The target is a Poly A polymerase head domain-containing protein from Burkholderiales.

Target sequence: MTLNDLQDLITLASPLFPYSVIGGGAVRDAFLGAPIKDVDLFVDVRSTSALEFDVQAERFAKLLGGPLLTHAAGSVTGHLSTYHIPRKDLPTVELLPVVRDVYQDVHDYDFALSQILMTPTGLLYTPAFQLDVRNLDITYTKKVRQEKSASRLVRLRNKYPNYRPKNCEVLL

Starting nanobody, numbered sequentially along the chain: QVQLVESGGGLVQPGGRLRLSCAASGFISGIYMMQWYRQSPGTERELVAAINKNADFIDYGDSVKGRFTISRDNAKTTVYLEMNSLKPEDTATYYCSAVKPSATYWGRGTQVTVSS

Folding the sequences together gives this model.
């Protein structure tokens, strides 16, 4: 999938999920020209009941031509914990209901290269993302080691061998 | 694997304008960013401008912001640098680059001289 494909996807989702963005590695990897495995679609559900979300998730899965696969356990929002939309010959779409402002999440990603979103109106990225793209850096943005950051650094270095780790000492 | 040909350099008076072009050919699949860098003798290369494939990400060096404009053609194989309000400090060799996930490719450069 390309950046245009991700824009088309969020545009299709927006009428069903008005507070939604595509985030995580998919937008970074599409921007940098790497293959995408999964597409994480974050939906702010602070104003959406679990029933309403499930109805819209079924509608969205139909629009994508895939089944909606769900799992009920472990949700902190009252929503199902897993919403997967597998697609033939395309990355799986993961619907991720969250109880937070999805636009503010871009500043919270542990690597600057991941601080990019696809929104209904286009790309949104931080100054730190822009600097890492300019300088070919993989900058860790936190002061302490986070649970998955070390493994993410390994994957980023494998995908982008031209990029140099920066501020990554706490992960070693 | 990627060949880059710059053109449009030359001698121009202060306050003048130039348009640089960079044509990419060869294995251009996978290029996600096209850039202009410049270098004066005794200095390091510095970013002038960058544009991604869709032109929805554009970056400028601080010294050229507001004066230079990067753009690309509809075929996405040629990038342009419109250089306005040129100053003697803009005198440099201007290099085009193309960035893939695993490699950066460079043109041979074109000279821009802003002087009397």
């Amino acid at each position: 999938m390309t950046l245009n494909d991700l824009q088309d996807l969020i545009t299709l989702a927006s009428p069903l999920f008005p507070y939604s963005v595509i985030g995580g590695g998919a937008v970074r990897d599409a921007f940098l020209g790497a293959p995408i495995k999964d597409v994480d679609l974050f939906v702010d559900v602070r104003s959406t009941s679990a029933l309403e979300f499930d109805v819209q998730a079924e509608r969205f899965a139909k629009l994508l031509g895939g089944p909606l696969l769900t799992h009920a356990a472990g949700s902190v929002t009252g929503h199902l914990s897993t919403y997967h939309i597998p697609r033939k010959d395309l990355p799986t779409v993961e619907l991720l209901p969250v109880v937070r402002d999805v636009y503010q999440d871009v500043h919270d990603y542990d690597f600057a290269l991941s601080q990019i979103l696809m929104t209904p109106t286009g790309l949104l990225y931080t100054p730190a993302f822009q600097l890492d793209v300019r300088n070919l850096d993989i900058t860790y943005t936190k002061k302490v080691r986070q649970e998955k950051s070390a493994s993410r650094l390994v994957r980023l270095r494998n995908k982008y061998p031209n990029y140099r780790p920066k501020n990554c000492e706490v992960l070693l | 694997q990627v060949q880059l040909v710059e053109s449009g350099g030359g001698l121009v008076q202060p306050g003048g304008r130039l348009r640089l072009s960079c044509a990419a050919s060869g294995f251009i699949s996978g290029i996600y960013m096209m850039q202009w860098y410049r270098q004066s003798p005794g200095t390091e290369r510095e970013l002038v401008a960058a544009i991604n494939k869709n032109a929805d990400f554009i970056d400028y060096g601080d010294s050229v912001k507001g004066r230079f404009t990067i753009s690309r053609d509809n075929a996405k194989t040629t990038v342009y640098l419109e250089m306005n309000s040129l100053k003697p400090e803009d005198t440099a060799t201007y290099y085009c680059s193309a960035v893939k996930p695993s490699a950066t490719y460079w043109g041979r450069g074109t000279q821009v001289t802003v002087s009397s």

All structures and binding effects described here are computed, not measured.

## Variant 1

Met33→Lys + Asn52→Phe changes a CDR1 and a CDR2 residue, both resting against target Phe31. Binding-wise, this variant is predicted to be severely impaired relative to the parent sequence (the best design so far, here the starting one).

No reliable bound arrangement emerges. A charge beside an aromatic ring may be costly, or the binder's new phenylalanine may not fit.

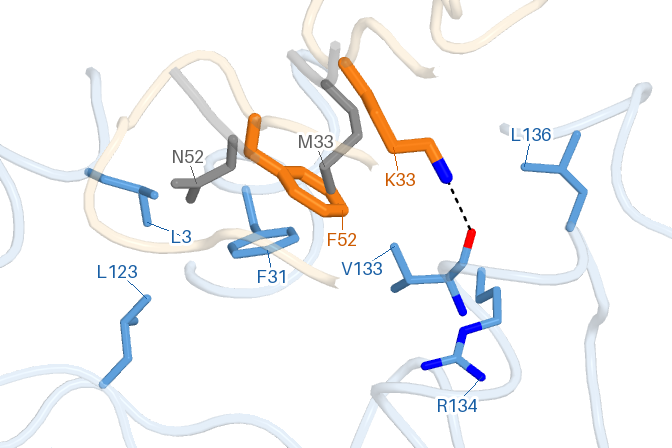
Asn52→Phe + Met33→Lys, with old side chains gray, new ones orange, and target residues, including Phe31 and Val133, blue. Each close-up shows one of several predicted models, with close polar atoms joined by dashes; the description keeps to bonds found in a majority of the models.

## Variant 2

In Asn52→His + Ala103→Gly, the asparagine lies against target Phe31, while the CDR3 alanine grazes target Asn162. If these edits are made, the nanobody is expected to bind better, so both are carried forward.

His52 keeps the packing and adds a hydrogen bond to the backbone of target Phe31; Gly103 remains marginal. Elsewhere, binder Ala55 gains contact with target Phe31, and the binder's Lys100 backbone bonds to target Asn162. Binder Tyr32, Asn54 and Asp56 lose contacts with target Phe31, Asn4 and Leu123, respectively. Histidine's ability to both pack and hydrogen-bond plausibly helps, though the glycine may contribute.

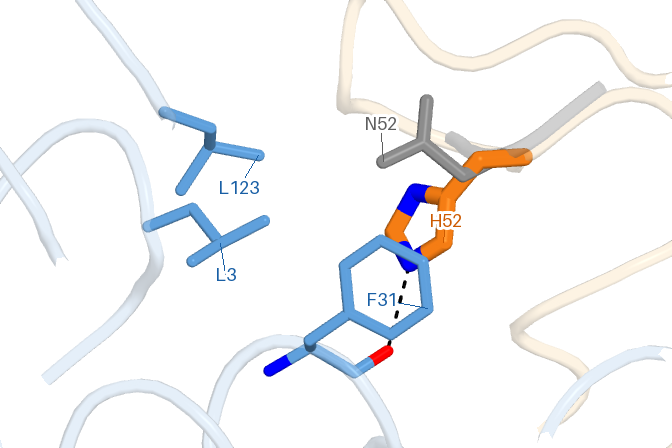
Asn52→His beside target Leu3, Phe31 and Leu123.

## Variant 3

His52→Phe + Lys100→Arg + Ser102→Ala replaces the histidine bonded to target Phe31, the CDR3 lysine whose backbone bonds to target Asn162, and a serine skimming target Pro161 and Asn162. The combination greatly weakens predicted binding.

The nanobody cannot be placed with confidence. Phenylalanine lacks histidine's hydrogen-bonding nitrogens, a possible cause that cannot be separated from the CDR3 edits.

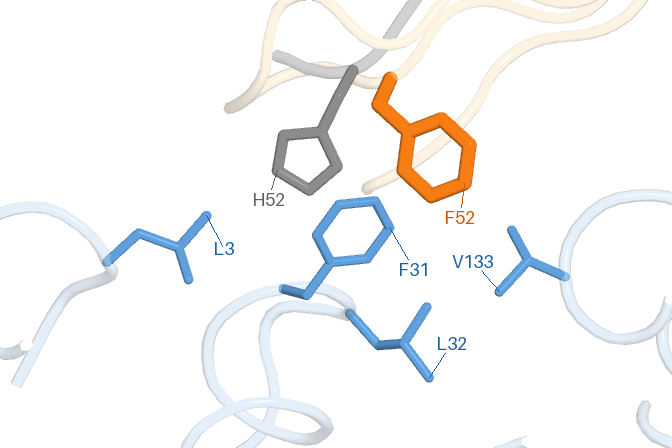
His52→Phe near target Phe31, Leu32 and Val133.

## Variant 4

Phe57→Arg + Ser102→Gly alters the peripheral serine and a CDR2 ring nestled among target Phe31, Tyr125, Gln130 and Val133. In binding terms, the variant is modelled as much poorer than the parent sequence.

No convincing complex forms. This largely hydrophobic patch probably suits an aromatic ring better than charged arginine, and glycine may also loosen CDR3.

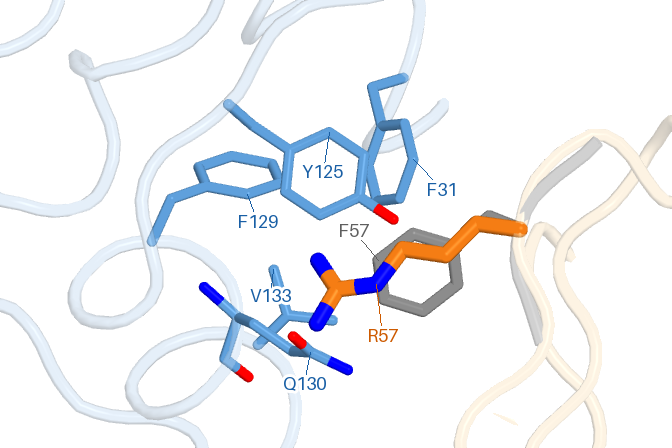
Phe57→Arg laid onto the earlier design's pose, with target Phe31, Tyr125 and Val133.

## Variant 5

Met33→Ile + Pro101→Val replaces the methionine on target Phe31 and a CDR3 proline lying against target Gly33 and Tyr160. With these edits, the nanobody is predicted to bind far better, and both enter the parent sequence.

Ile33 only brushes target Phe31 and Val133, while Val101 retains the packing with target Tyr160. These lighter contacts do not explain the gain. The β-branched side chains might favor a suitable loop shape.

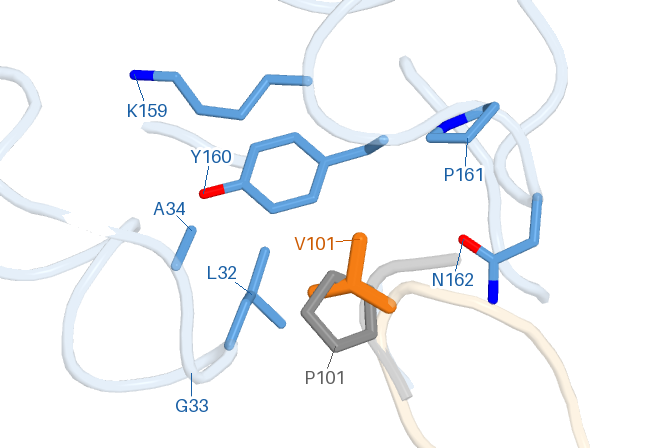
Pro101→Val beside target Gly33 and Tyr160.

## Variant 6

Tyr32→Arg + Asp59→Gly involves two loops. The CDR1 tyrosine leans on target Leu32 and hydrogen-bonds to target Tyr163. The CDR2 aspartate packs against and hydrogen-bonds to target Gln130, and forms a salt bridge with target Arg134. The pair sharply weakens computed binding.

The binding mode becomes uncertain. Glycine cannot replace the salt bridge, and arginine is a poor mimic of a phenol ring, so either edit could be responsible.

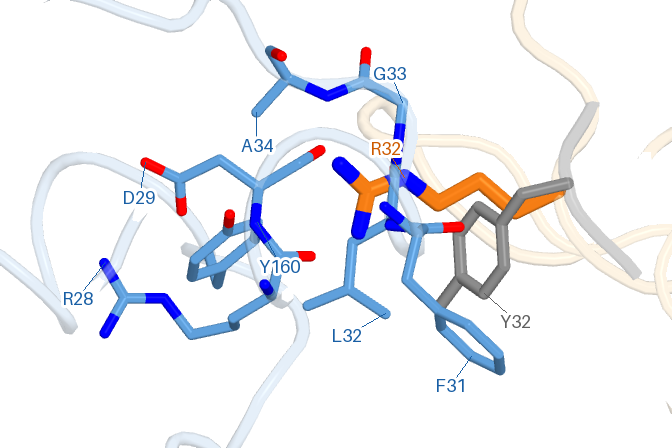
Tyr32→Arg laid onto the earlier design's pose, near target Phe31, Leu32 and Tyr160.

## Variant 7

Phe57→Asp + Asp59→Asn exchanges the ring in the target's Phe31 patch and the acid paired with target Arg134. Binding-wise, the variant is predicted to be heavily impaired.

There is no dependable complex to inspect. Aspartate would likely pay to shed water in a hydrophobic site, while asparagine keeps the shape of binder Asp59 but loses its charge.

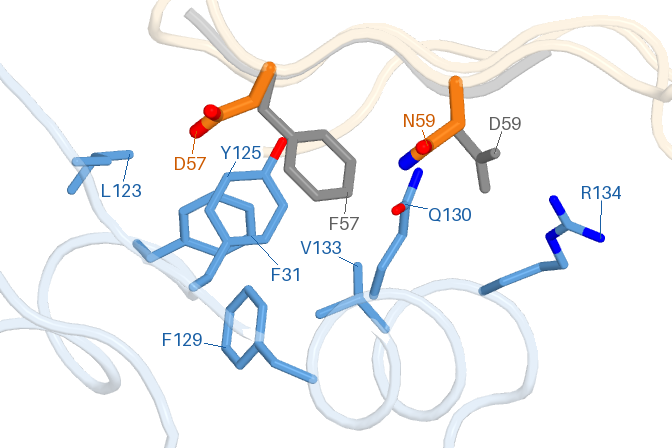
Phe57→Asp + Asp59→Asn laid onto the earlier design's pose, with target Phe31, Gln130 and Arg134.

## Variant 8

Ala55→Lys + Asp59→Glu changes a CDR2 alanine, now just grazing target Leu3, Phe31 and Leu123, and the aspartate engaging target Gln130 and Arg134. If both edits are made, the nanobody is expected to bind far worse.

Its position on the target is unresolved. Glutamate preserves the charge but reaches farther, which may spoil the bonding geometry; alternatively, lysine may sit poorly beside the target's leucines.

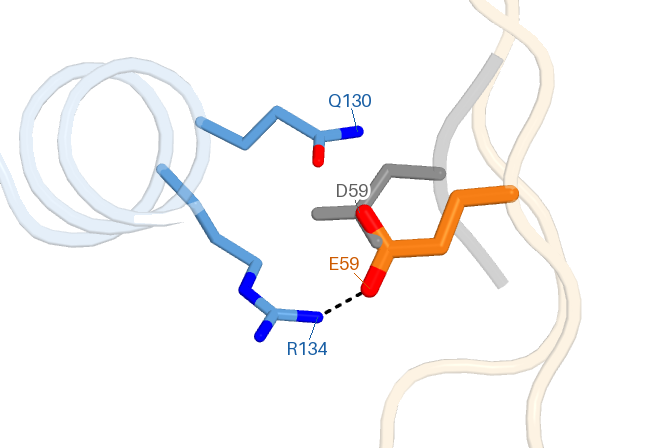
Asp59→Glu with target Gln130 and Arg134.

## Variant 9

His52→Phe + Asp56→Glu swaps the histidine on target Phe31 and lengthens a CDR2 acid in faint contact with target Tyr125. Together they strongly weaken modelled binding.

No trustworthy pose results. Phenylalanine at binder position 52 has now fared badly with different accompanying edits, suggesting that this site prefers a smaller, polar side chain.

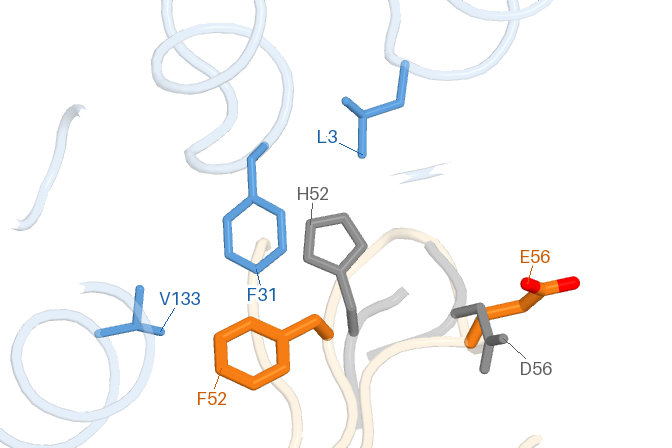
His52→Phe + Asp56→Glu laid onto the earlier design's pose, near target Leu3, Phe31 and Val133.

## Variant 10

Lys53→Leu + Val101→Asn + Thr104→Val alters a CDR2 lysine with no lasting target contact, the valine against target Tyr160, and a CDR3 threonine skimming target Leu136. Binding-wise, the variant is predicted to be improved, and it becomes the parent sequence.

Asn101 trades packing for a hydrogen bond to the backbone of target Lys159. Leu53 has no steady partner, and Val104 lightly touches target Leu136 and Asn162. An amide suits an accessible loop backbone, making the new bond a reasonable explanation, though no edit is tested alone.

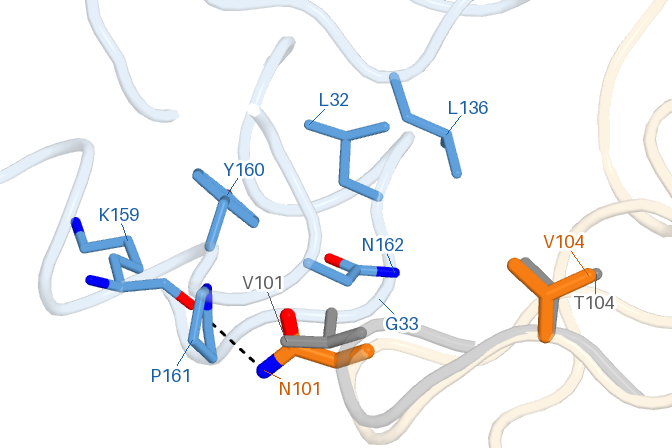
Val101→Asn + Thr104→Val near target Leu136, Lys159, Tyr160 and Asn162.

## Variant 11

Tyr32→Leu + Ala55→Met replaces the tyrosine engaging target Leu32 and Tyr163 and the alanine bordering target Leu3 and Leu123. With these edits, the nanobody is expected to bind much worse than the parent sequence.

No well-defined complex appears. Leucine is hydrophobic but cannot supply tyrosine's hydroxyl, and methionine may crowd the edge of the interface.

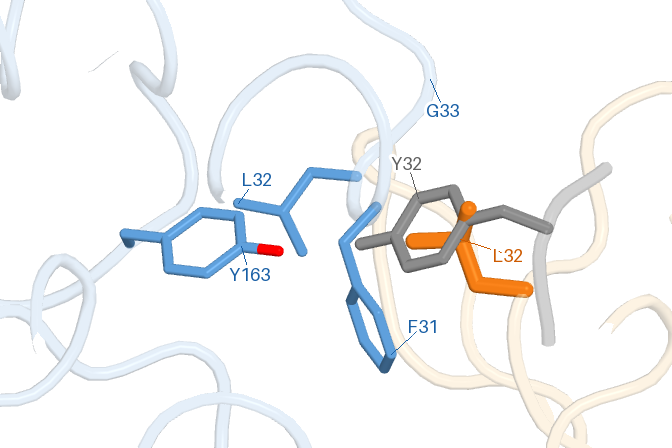
Tyr32→Leu beside target Leu32 and Tyr163.

## Variant 12

Asp56→Val + Asp59→Asn neutralizes the acid near target Tyr125 and the one holding target Gln130 and Arg134. This greatly weakens predicted binding.

The nanobody docks differently: Val56 meets target Pro127, while Asn59 bonds to the backbone of target Leu123 and lies against that residue and target Tyr125. Losing the salt bridge may release the original orientation, and the new contacts apparently do not compensate.

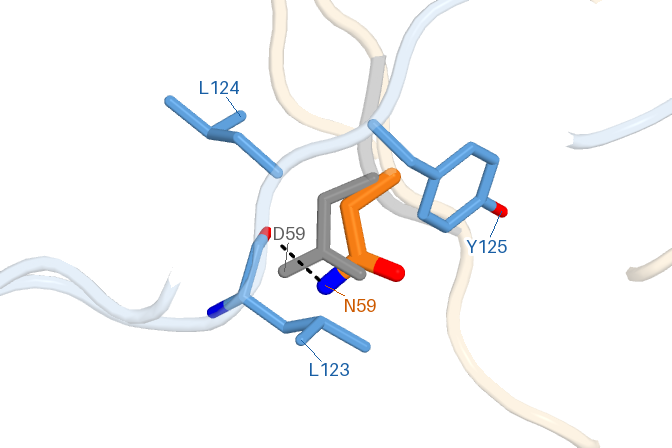
Asp59→Asn with the old binder laid onto the new pose, beside target Leu123, Leu124 and Tyr125.

## Variant 13

Ala55→Tyr + Asp56→Trp puts large rings where the alanine grazes target Leu3 and Leu123 and the aspartate grazes target Tyr125. In binding terms, the variant is computed to be severely impaired.

Tyr55 contacts target Leu3, Asn4, Met118 and Leu123 and hydrogen-bonds to target Gln7, whereas Trp56 finds no stable partner. The nanobody shifts, and its Tyr32 gains contacts with target Phe31 and Val133. However, binder Phe57 and Asp59 lose their respective packing with target Val133 and Gln130, and binder Lys100 loses its bond to target Asn162. Bulk at the rim seems to displace more valuable interactions.

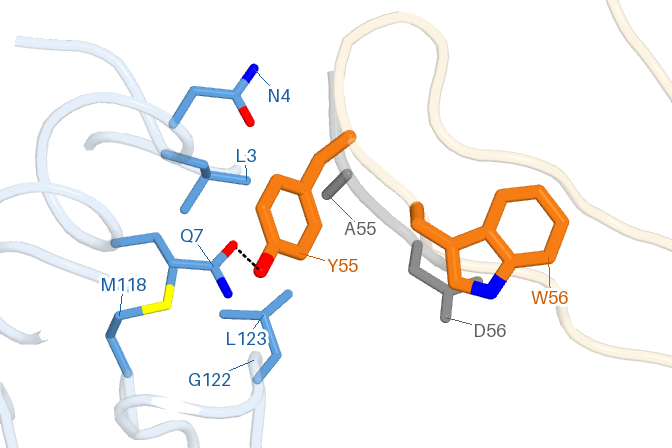
Ala55→Tyr + Asp56→Trp near target Leu3, Asn4, Gln7, Met118 and Leu123.

## Variant 14

His52→Pro + Phe57→Val removes both CDR2 rings touching target Phe31; the binder's phenylalanine also meets target Tyr125, Phe129, Gln130 and Val133. If these edits are made, predicted binding is far worse.

No clear docking arrangement remains. Proline cannot donate histidine's hydrogen bond and may distort the loop, while valine is probably too short to span the patch.

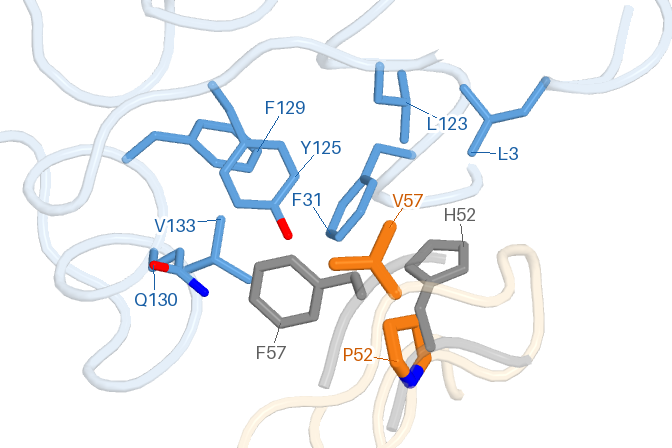
Phe57→Val + His52→Pro with target Phe31, Tyr125, Phe129 and Val133.

## Variant 15

Lys100→Arg + Asn101→Asp changes the CDR3 residues that hydrogen-bond to target Asn162 and Lys159, respectively. The pair weakens predicted binding, so the parent sequence stands.

Arg100 only brushes target Asn162, which now bonds to the backbone of binder Asp101, and the bond to target Lys159 disappears. Aspartate lacks asparagine's side-chain donor, which may explain the loss, although arginine could also reposition the loop.

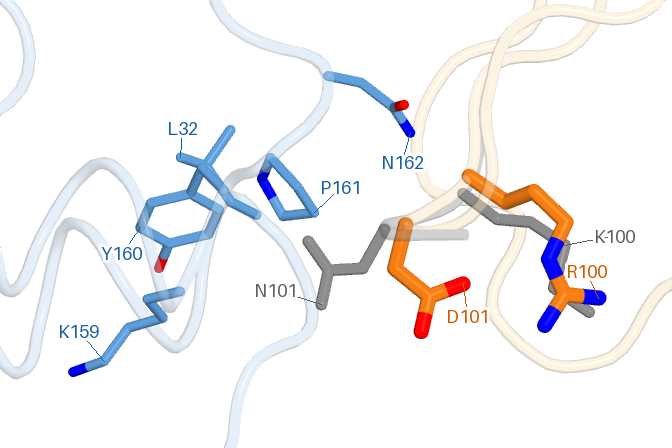
Asn101→Asp + Lys100→Arg beside target Lys159, Tyr160 and Asn162.

## The final design

The best design overall is variant 10: QVQLVESGGGLVQPGGRLRLSCAASGFISGIYIMQWYRQSPGTERELVAAIHLNADFIDYGDSVKGRFTISRDNAKTTVYLEMNSLKPEDTATYYCSAVKNSGVYWGRGTQVTVSS

It carries Met33→Ile + Asn52→His + Lys53→Leu + Pro101→Asn + Ala103→Gly + Thr104→Val. Its interface is confidently modelled, and it is predicted to bind far better than the starting nanobody.

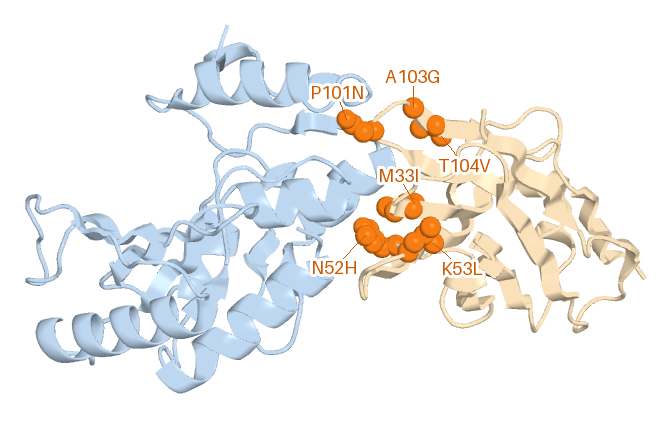
The whole final complex, with the target pale blue, the binder pale orange, and side chains that differ from the start as orange spheres.

## What this target wants

Because the edits come in groups, individual preferences are inferred. In CDR2, the predictions favor a small polar ring, His52, against target Phe31; an aromatic, Phe57, across the neighboring hydrophobic patch; and a short acid, Asp59, facing target Gln130 and Arg134. The binder's framework also holds that arginine, through Leu47 packing and a Tyr60 backbone hydrogen bond.

In CDR1 they favor Tyr32, which both packs and hydrogen-bonds, at target Leu32 and Tyr163, with an uncharged isoleucine at binder position 33. In CDR3, the Lys100 backbone and Asn101 bond to target Asn162 and Lys159, though valine at binder position 101 also features in a large predicted gain.

The predictions argue against phenylalanine at binder position 52, charged or small residues at 57, bulk at 55, and replacing the binder's Tyr32 or Asp59, even with a close relative in the aspartate's case.